Designing a minibinder for the flagellar export chaperone FliS

The target is the flagellar export chaperone FliS from Sphingomonadales.

Target sequence: MAANPYELVAVLFEELRDTLNLMIESARRNDDARMFQYRAKSLAILSGLDESLNFEVAGELAQTLHIIYTEAAKRIQSETRESLIERVESAREMIHEIEKAWAAIAIPN

Starting binder sequence: SMSPAEEIKEALRRAARNSDDLSGQIDNVVELIRKYGSDPEAREQLQFIISFIRILIRMAPNLTPEEREELLRKLEEARRLLEEAQ

This is the structural model for those sequences.
């Protein structure tokens, strides 16, 4: 049985959350090489999520998600480490709230 | 063994985690196309993964232009294989 379309998006949310955690951990350890690596991965996952939006099924939701993905991408591109950690943590929180709401849709109780 | 849905989800997860070996991720997707490419639901999901890998190739920071073009050609070949599978 093939996965429903919402399950693939849920996989991307999970991987994004994990990658943002790794970015934060790398920044706290002053491991810039890993931190930039995880930033690039996070941005690629956000782009994939943004391209997966389905305006025909959930137009207002899709518009809201696009705004949130854009804001999350903006927050993780900080130039300073202290500002970066705070911005990435706030982006992770935004994404985690979407992840929880998405799970209610993709994996019904 | 794993269901088709589980294999496809794992392929997406592997692509996201292993963006330093995109050629290998394309090979994995081709294997899934050969196994499941005639199933309409699996086709839609494999198209999603192909689109995601295209983004990974375009955004990868450590590829030369020539490497990027070669990966995009390899991915396009996978897309055509999927198109032909139905």
């Amino acid at each position: 049985m093939a996965a429903n379309p919402y399950e693939l998006v849920a996989v991307l949310f999970e991987e994004l959350r994990d990658t943002l955690n790794l970015m934060i951990e790398s920044a706290r350890r002053n491991d810039d090489a890993r931190m930039f690596q995880y930033r690039a991965k996070s941005l690629a996952i956000l782009s994939g999520l943004d391209e997966s939006l389905n305006f025909e099924v959930a137009g207002e939701l899709a518009q809201t998600l696009h705004i949130i993905y854009t804001e999350a991408a903006k927050r993780i591109q900080s130039e300073t480490r202290e500002s970066l950690i705070e911005r990435v943590e706030s982006a992770r929180e935004m994404i985690h709230e979407i992840e929880k709401a998405w799970a209610a849709i993709a994996i019904p109780n | 063994s794993m269901s088709p849905a589980e294999e496809i989800k794992e392929a997406l997860r592997r692509a996201a985690r292993n963006s330093d070996d995109l050629s290998g991720q394309i090979d994995n997707v081709v294997e899934l196309i050969r196994k499941y490419g005639s199933d309409p639901e699996a086709r839609e999901q494999l198209q999603f993964i192909i689109s995601f890998i295209r983004i990974l190739i375009r955004m990868a920071p450590n590829l030369t232009p020539e490497e990027r073009e070669e990966l995009l050609r390899k991915l396009e070949e996978a897309r055509r294989l999927l198109e032909e599978a139905q």

All structures here are modelled, so every effect on binding is a prediction, not a measurement.

Step 1. Q: How does M59Y change predicted affinity relative to the reference, the best design so far (here, the starting binder)? A: Predicted affinity falls. M59, on binder helix 3, rests against target L43 and A44. Tyrosine keeps these contacts and also reaches target S47, but its rigid ring may fit less well than flexible methionine. The change is dropped.

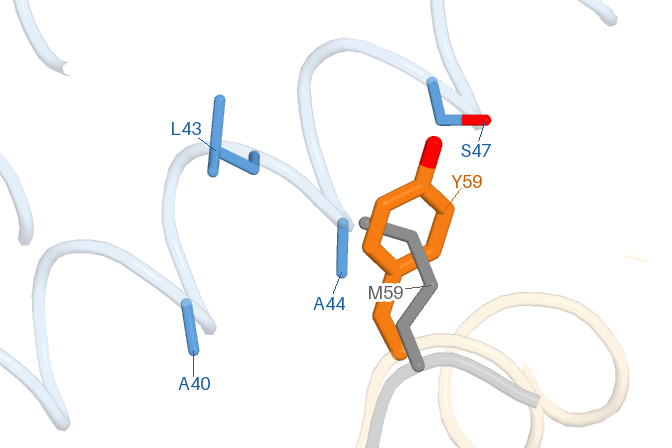
M59Y near target A40, L43, A44 and S47, with the old side chain gray, the new one orange and target residues blue. Here and below, any dashes link polar atoms that lie close in one sampled model; the text goes by what most predictions agree on, which may be fewer bonds.

Step 2. Q: Is the predicted effect of P65D on affinity positive, negative or null? A: Essentially null. Position 65, on binder helix 4, has no lasting contact with the target as either proline or aspartate, which probably explains the indifference. P65 stays.

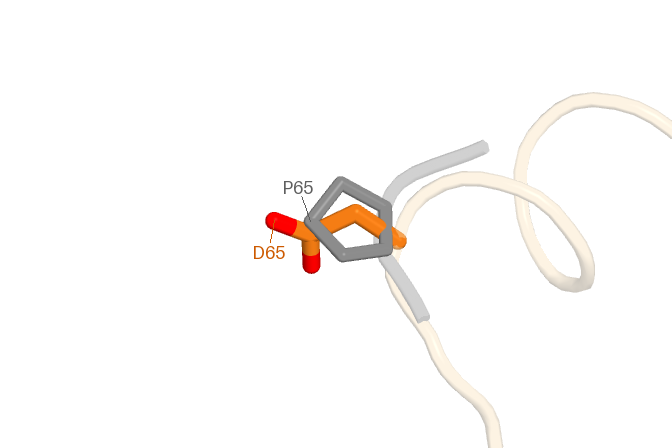
P65D, with no target residue close enough to be drawn.

Step 3. Q: In the model, do Q45M and M59Y together tighten or loosen the complex? A: They loosen it greatly, and no reliable binding arrangement emerges. Q45, on binder helix 3, touches target A3 and L8 and hydrogen-bonds to the A3 backbone. Losing that bond may compound the cost of tyrosine seen in step 1. Neither change is kept.

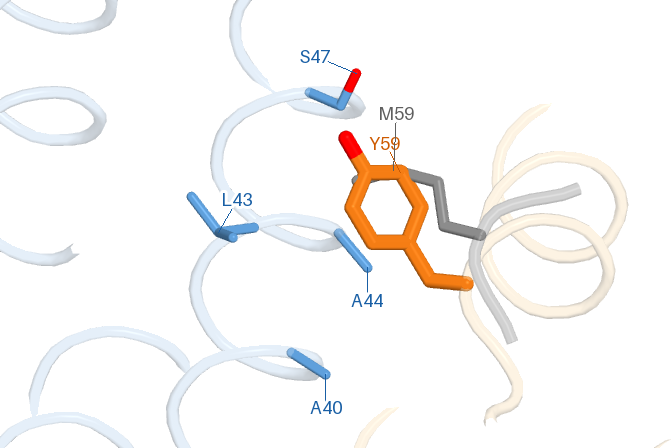
The M59Y change of this pair, near target A40, L43, A44 and S47.

Step 4. Q: How does Q45I rate as a change to predicted binding? A: Very harmful, most likely. The model can no longer place the binder with confidence. Isoleucine cannot supply glutamine's hydrogen bond to target A3, and its branching close to the backbone may also be awkward here. Q45 stays.

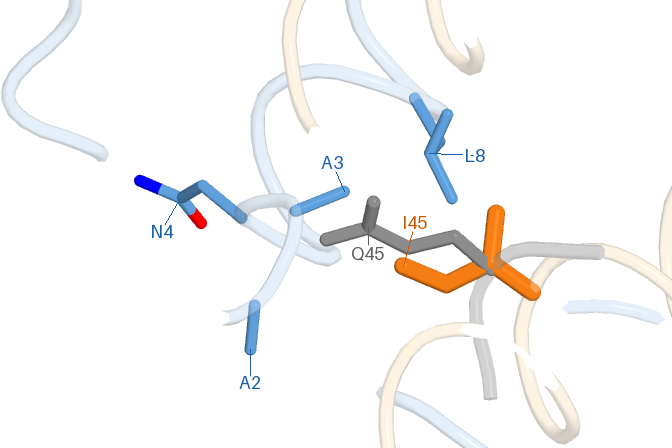
Q45I near target A2, A3, N4 and L8.

Step 5. Q: Does R13N give better predicted affinity than the reference has? A: No, far poorer, with no dependable pose. R13, on binder helix 1, forms salt bridges with target E14 and E15. Asparagine is short and uncharged, so it presumably cannot serve this acidic patch. The change is discarded.

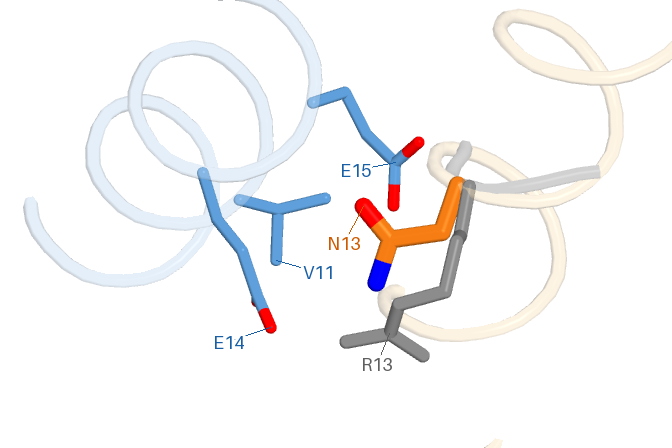
R13N laid onto the earlier design's pose, near target V11, E14 and E15.

Step 6. Q: Should R13L be considered a gain-of-binding variant? A: No, it is predicted to lose a great deal of binding, and its placement is again uncertain. Leucine suits a helix but offers no charge to target E14 and E15. With both a polar and a nonpolar replacement faring badly, arginine's charge and reach appear important. R13 stays.

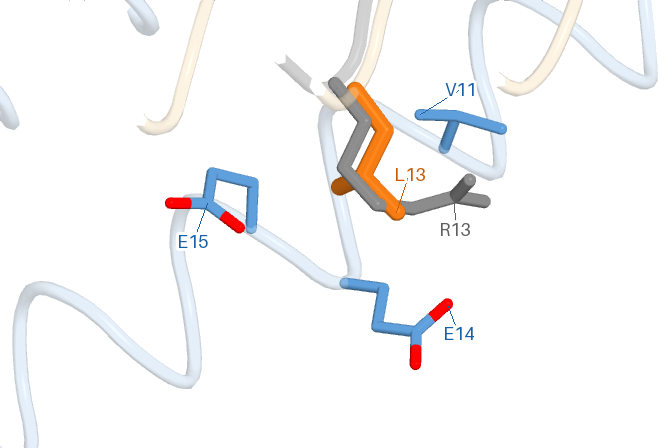
R13L near target V11, E14 and E15.

Step 7. Q: What happens to predicted affinity with M59F? A: It falls. Like tyrosine, phenylalanine retains target L43 and A44 and adds S47. Since it has no hydroxyl, the aromatic ring itself is the likelier problem, although the contacts show no obvious loss. M59 stays.

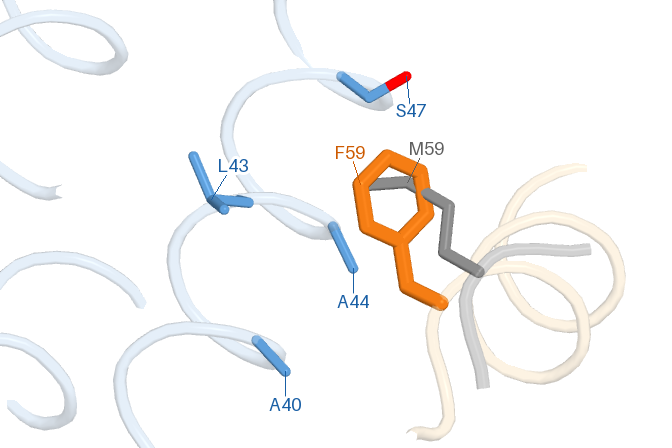
M59F near target A40, L43, A44 and S47.

Step 8. Q: Is the combined effect of A16I and Q47A on predicted affinity positive, negative or null? A: Strongly positive. On binder helix 1, I16 lies against target E15 as alanine did, and a backbone hydrogen bond to target K41 shifts from binder R17 to I16. The larger nonpolar side chain may fill space beside the carbon stems of E15 and K41. Position 47, on helix 3, has no persistent target contact before or after, but alanine could stabilize its helix, so neither change can claim the credit alone. Both enter the new reference.

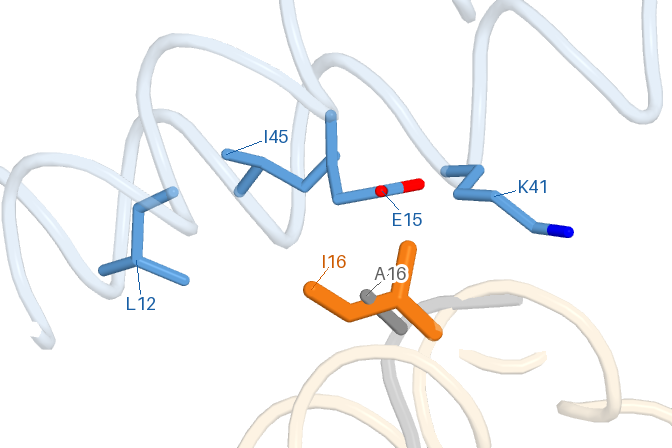
A16I near target L12, E15, K41 and I45.

Step 9. Q: Does I16Y tighten or loosen the modelled complex? A: It loosens it severely, leaving no trustworthy pose. Binder I16 sits against target E15 and K41, where a tyrosine ring is probably too large to fit. I16 is retained.

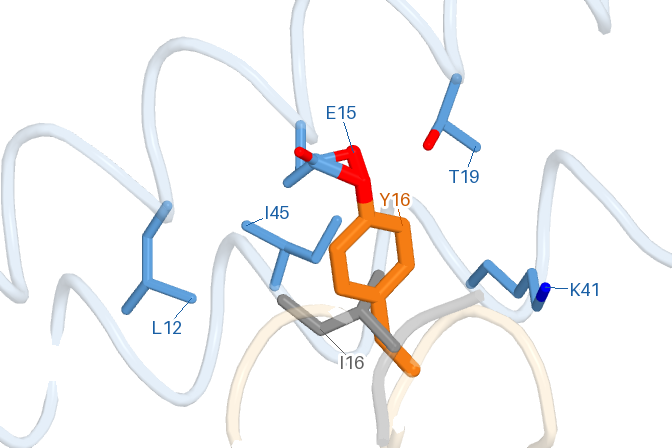
I16Y near target L12, E15, T19, K41 and I45.

Step 10. Q: How should S51N be rated for predicted binding? A: Beneficial, most likely. On binder helix 3, serine makes no regular contact with the target, whereas the longer asparagine hydrogen-bonds to target E51. Binder R54 and R58 also gain salt bridges to that glutamate, suggesting that N51 helps organize a polar network around it. This design becomes the reference.

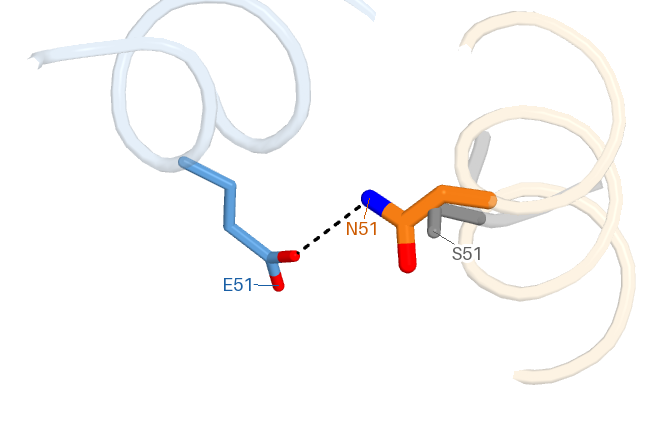
S51N beside target E51.

Step 11. Q: Do Q25E and N51S together give better predicted affinity than the reference has? A: No, poorer. Returning to serine removes the hydrogen bond to target E51, while position 25, on binder helix 2, stays out of steady contact either way. Step 10 points to the reversion as the likely cause, though the added negative charge could contribute. Both are dropped.

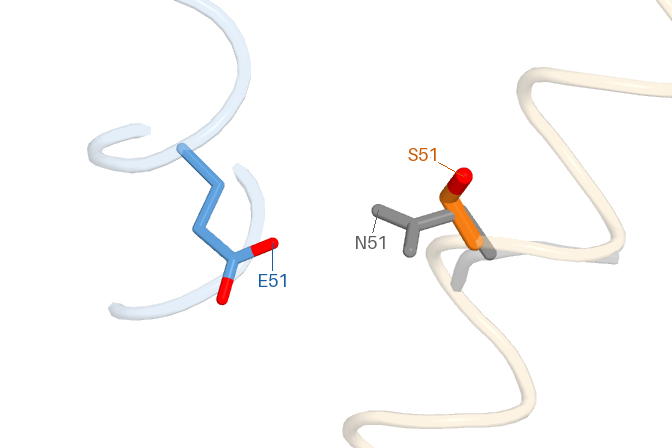
N51S beside target E51.

Step 12. Q: Does the pair R17N and E41N count as a gain-of-binding variant? A: No, it loses binding in the model. Binder position 17 trades its salt bridge with target E15 for hydrogen bonds to E15 and K41. On helix 3, binder position 41 gives up its hydrogen bond and packing with target N4 and touches A2 instead. The backbone bond from binder I16 to target K41 also disappears, as do the contacts of binder I55 and P61 with target A44 and A40. The binder may have shifted, and either change could be responsible. Neither is kept.

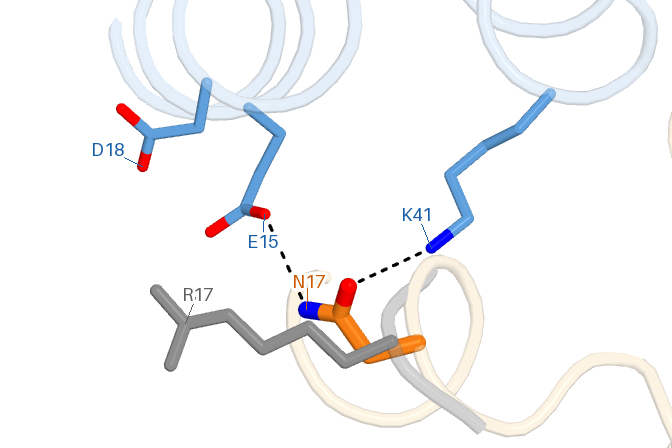
R17N near target E15, D18 and K41.

Step 13. Q: How does predicted affinity respond to F48W with I55L? A: It falls. Both lie on binder helix 3. Tryptophan keeps target L8 and L12 but loses V9, and leucine keeps target S47 and E51 but loses A44. Binder R58 loses its salt bridge to target E51, while binder K9 gains contact with target E7. Shape seems to matter as well as hydrophobicity, though the separate effects are unknown. F48 and I55 stay.

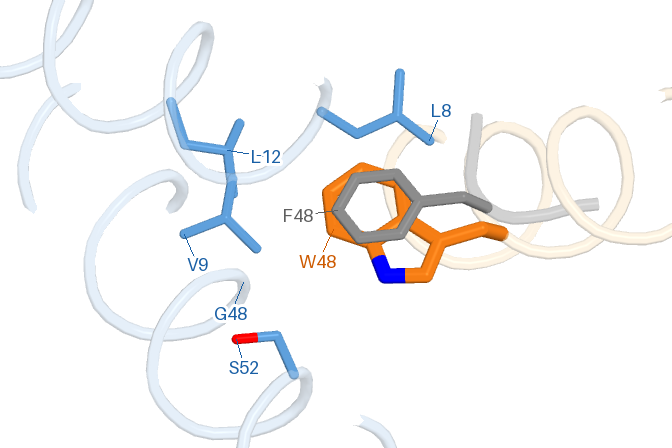
F48W near target L8, V9, L12, G48 and S52.

Step 14. Q: Is the predicted effect of Q45M alone positive, negative or null? A: About null. In this reference, binder Q45 rests on target L8 without its earlier hydrogen bond to A3. Methionine preserves that packing, and binder K9 picks up target E7. With no bond left to lose, the swap may be easier than in step 3, which also included M59Y. Q45 stays.

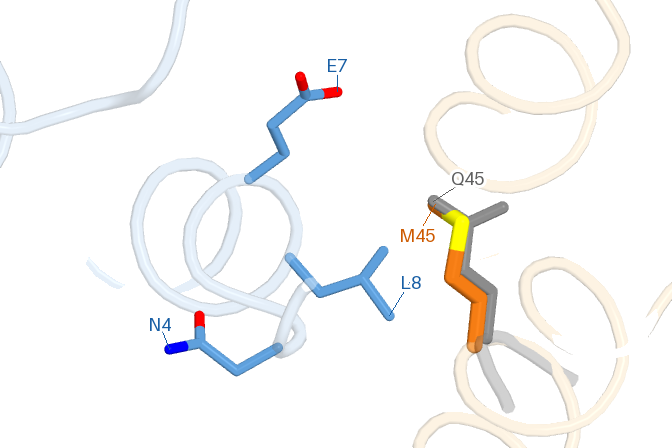
Q45M near target N4, E7 and L8.

Step 15. Q: In the model, do K9V and L12Y tighten or loosen the complex? A: They loosen it greatly. On binder helix 1, position 9 loses its charge and moves from target V11 to E7. Y12 meets target L8, V11 and L12, just as leucine did. Binder R13 gains a salt bridge to target E15, but binder I16 stops packing against target K41. A bulky ring could be prying the helix away, yet the contacts hardly explain so large a drop, and neither change is tested alone. Both are discarded.

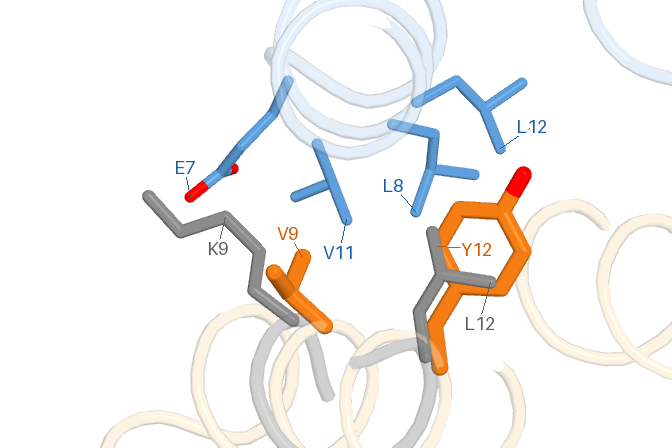
L12Y and K9V near target E7, L8, V11 and L12.

Step 16. Q: How do R13N and I16D rate together for predicted binding? A: Very harmful, most likely, with no convincing pose. R13N removes the arginine that touches target V11 and pairs with E14, while I16D puts a negative charge beside target E15. Repulsion is plausible, but R13N was already very damaging alone, so aspartate's share is unclear. The reference stands.

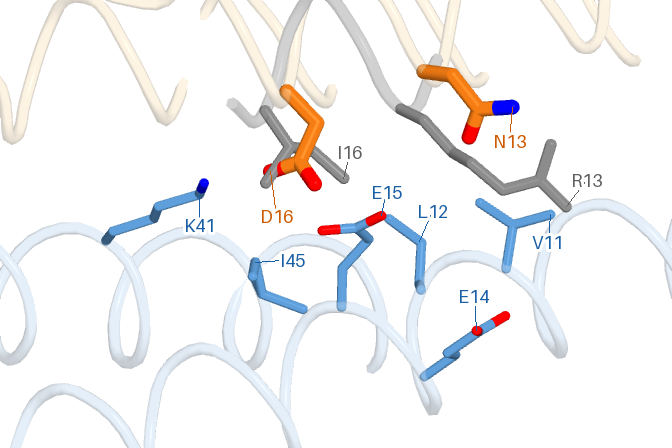
I16D and R13N near target V11, L12, E14, E15, K41 and I45.

Step 17. Q: Does M59E give better predicted affinity than the reference has? A: No, about equal. Glutamate keeps contact with target A44 and lets go of L43. Set beside the aromatic variants, this suggests that binder position 59 needs a slim, flexible side chain more than a hydrophobic one. M59 stays.

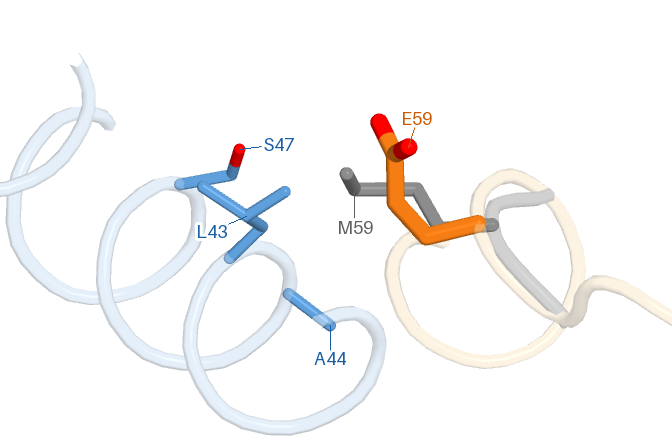
M59E near target L43, A44 and S47.

Step 18. Q: Should R54K be considered a gain-of-binding variant? A: No, predicted binding is roughly unchanged. Lysine does not sustain arginine's salt bridge with target E51, and a backbone hydrogen bond appears between binder A5 and target M1. The bridge may be dispensable because binder N51 and R58 still engage E51, or the new bond may compensate. R54 stays.

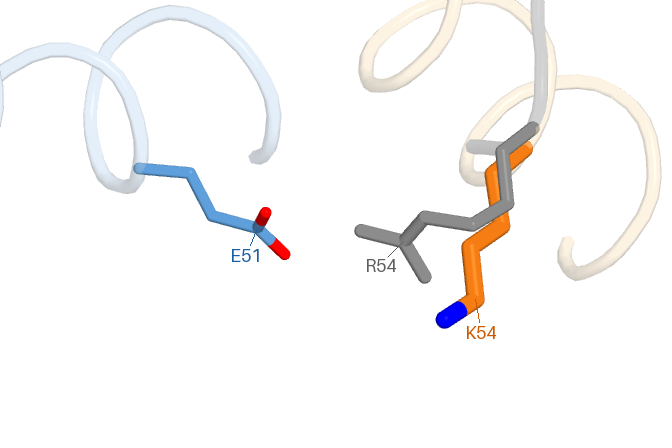
R54K beside target E51.

Step 19. Q: What change in predicted affinity follows from I16Y with R17M? A: It falls steeply, and the model finds no reliable placement. Tyrosine again replaces the isoleucine lying against target E15 and K41, and methionine cannot form the salt bridge of binder R17 with E15. I16Y alone did similar damage, so little can be inferred about R17M. Neither is kept.

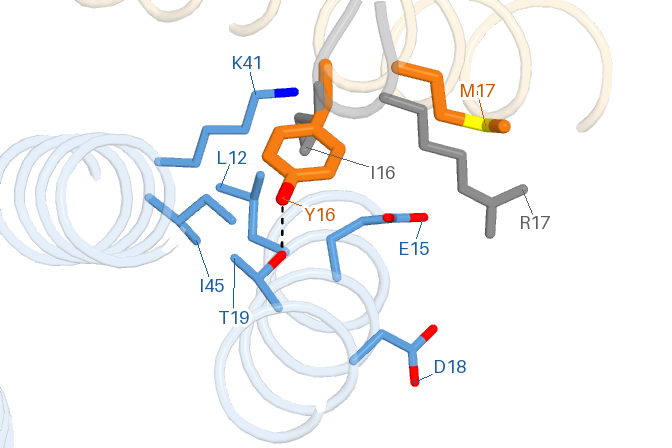
I16Y and R17M near target L12, E15, D18, T19, K41 and I45.

The best design overall comes from step 10 and carries A16I, Q47A and S51N. It is predicted to bind far better than the starting binder, with a confidently modelled interface.

Final binder sequence: SMSPAEEIKEALRRAIRNSDDLSGQIDNVVELIRKYGSDPEAREQLAFIINFIRILIRMAPNLTPEEREELLRKLEEARRLLEEAQ

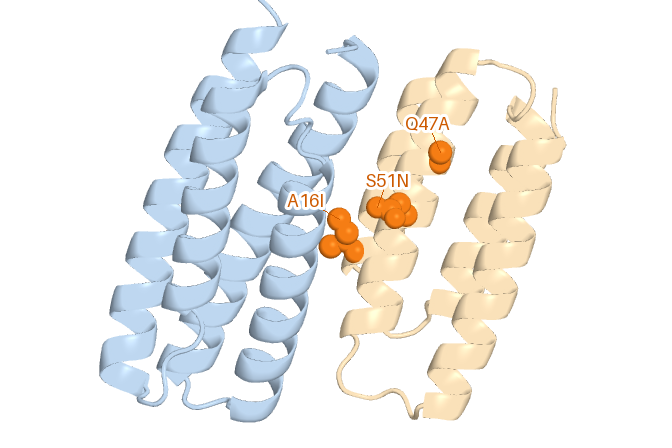
The whole final complex, with the target pale blue, the binder pale orange and side chains that differ from the start as orange spheres.

For this target, the predictions favor a close-fitting nonpolar core flanked by partners for its glutamates. Binder L12, F48 and F52 cover the patch formed by target L8, V9, V11, L12, I45 and G48, while binder I55 lies over target A44 and S47. Position 16 appears to suit a medium-sized nonpolar residue such as isoleucine, against target E15 and K41.

Around that core, the models favor arginine at binder position 13, facing target E14, and asparagine at 51, hydrogen-bonding to target E51. Binder R17 and R58 add salt bridges to target E15 and E51, and binder E41 bonds to target N4, though none of these is tested alone. There is some freedom at binder position 54 (arginine or lysine), 59 (methionine or glutamate) and, in the final design, 45 (glutamine or methionine).

The predictions argue against uncharged replacements for binder R13, tyrosine at 16, aromatic rings at 59 and, at least in the starting design, isoleucine at 45. Larger rings at binder positions 12 and 48 and an acid at 16 are also suspect, although they appear only in paired changes.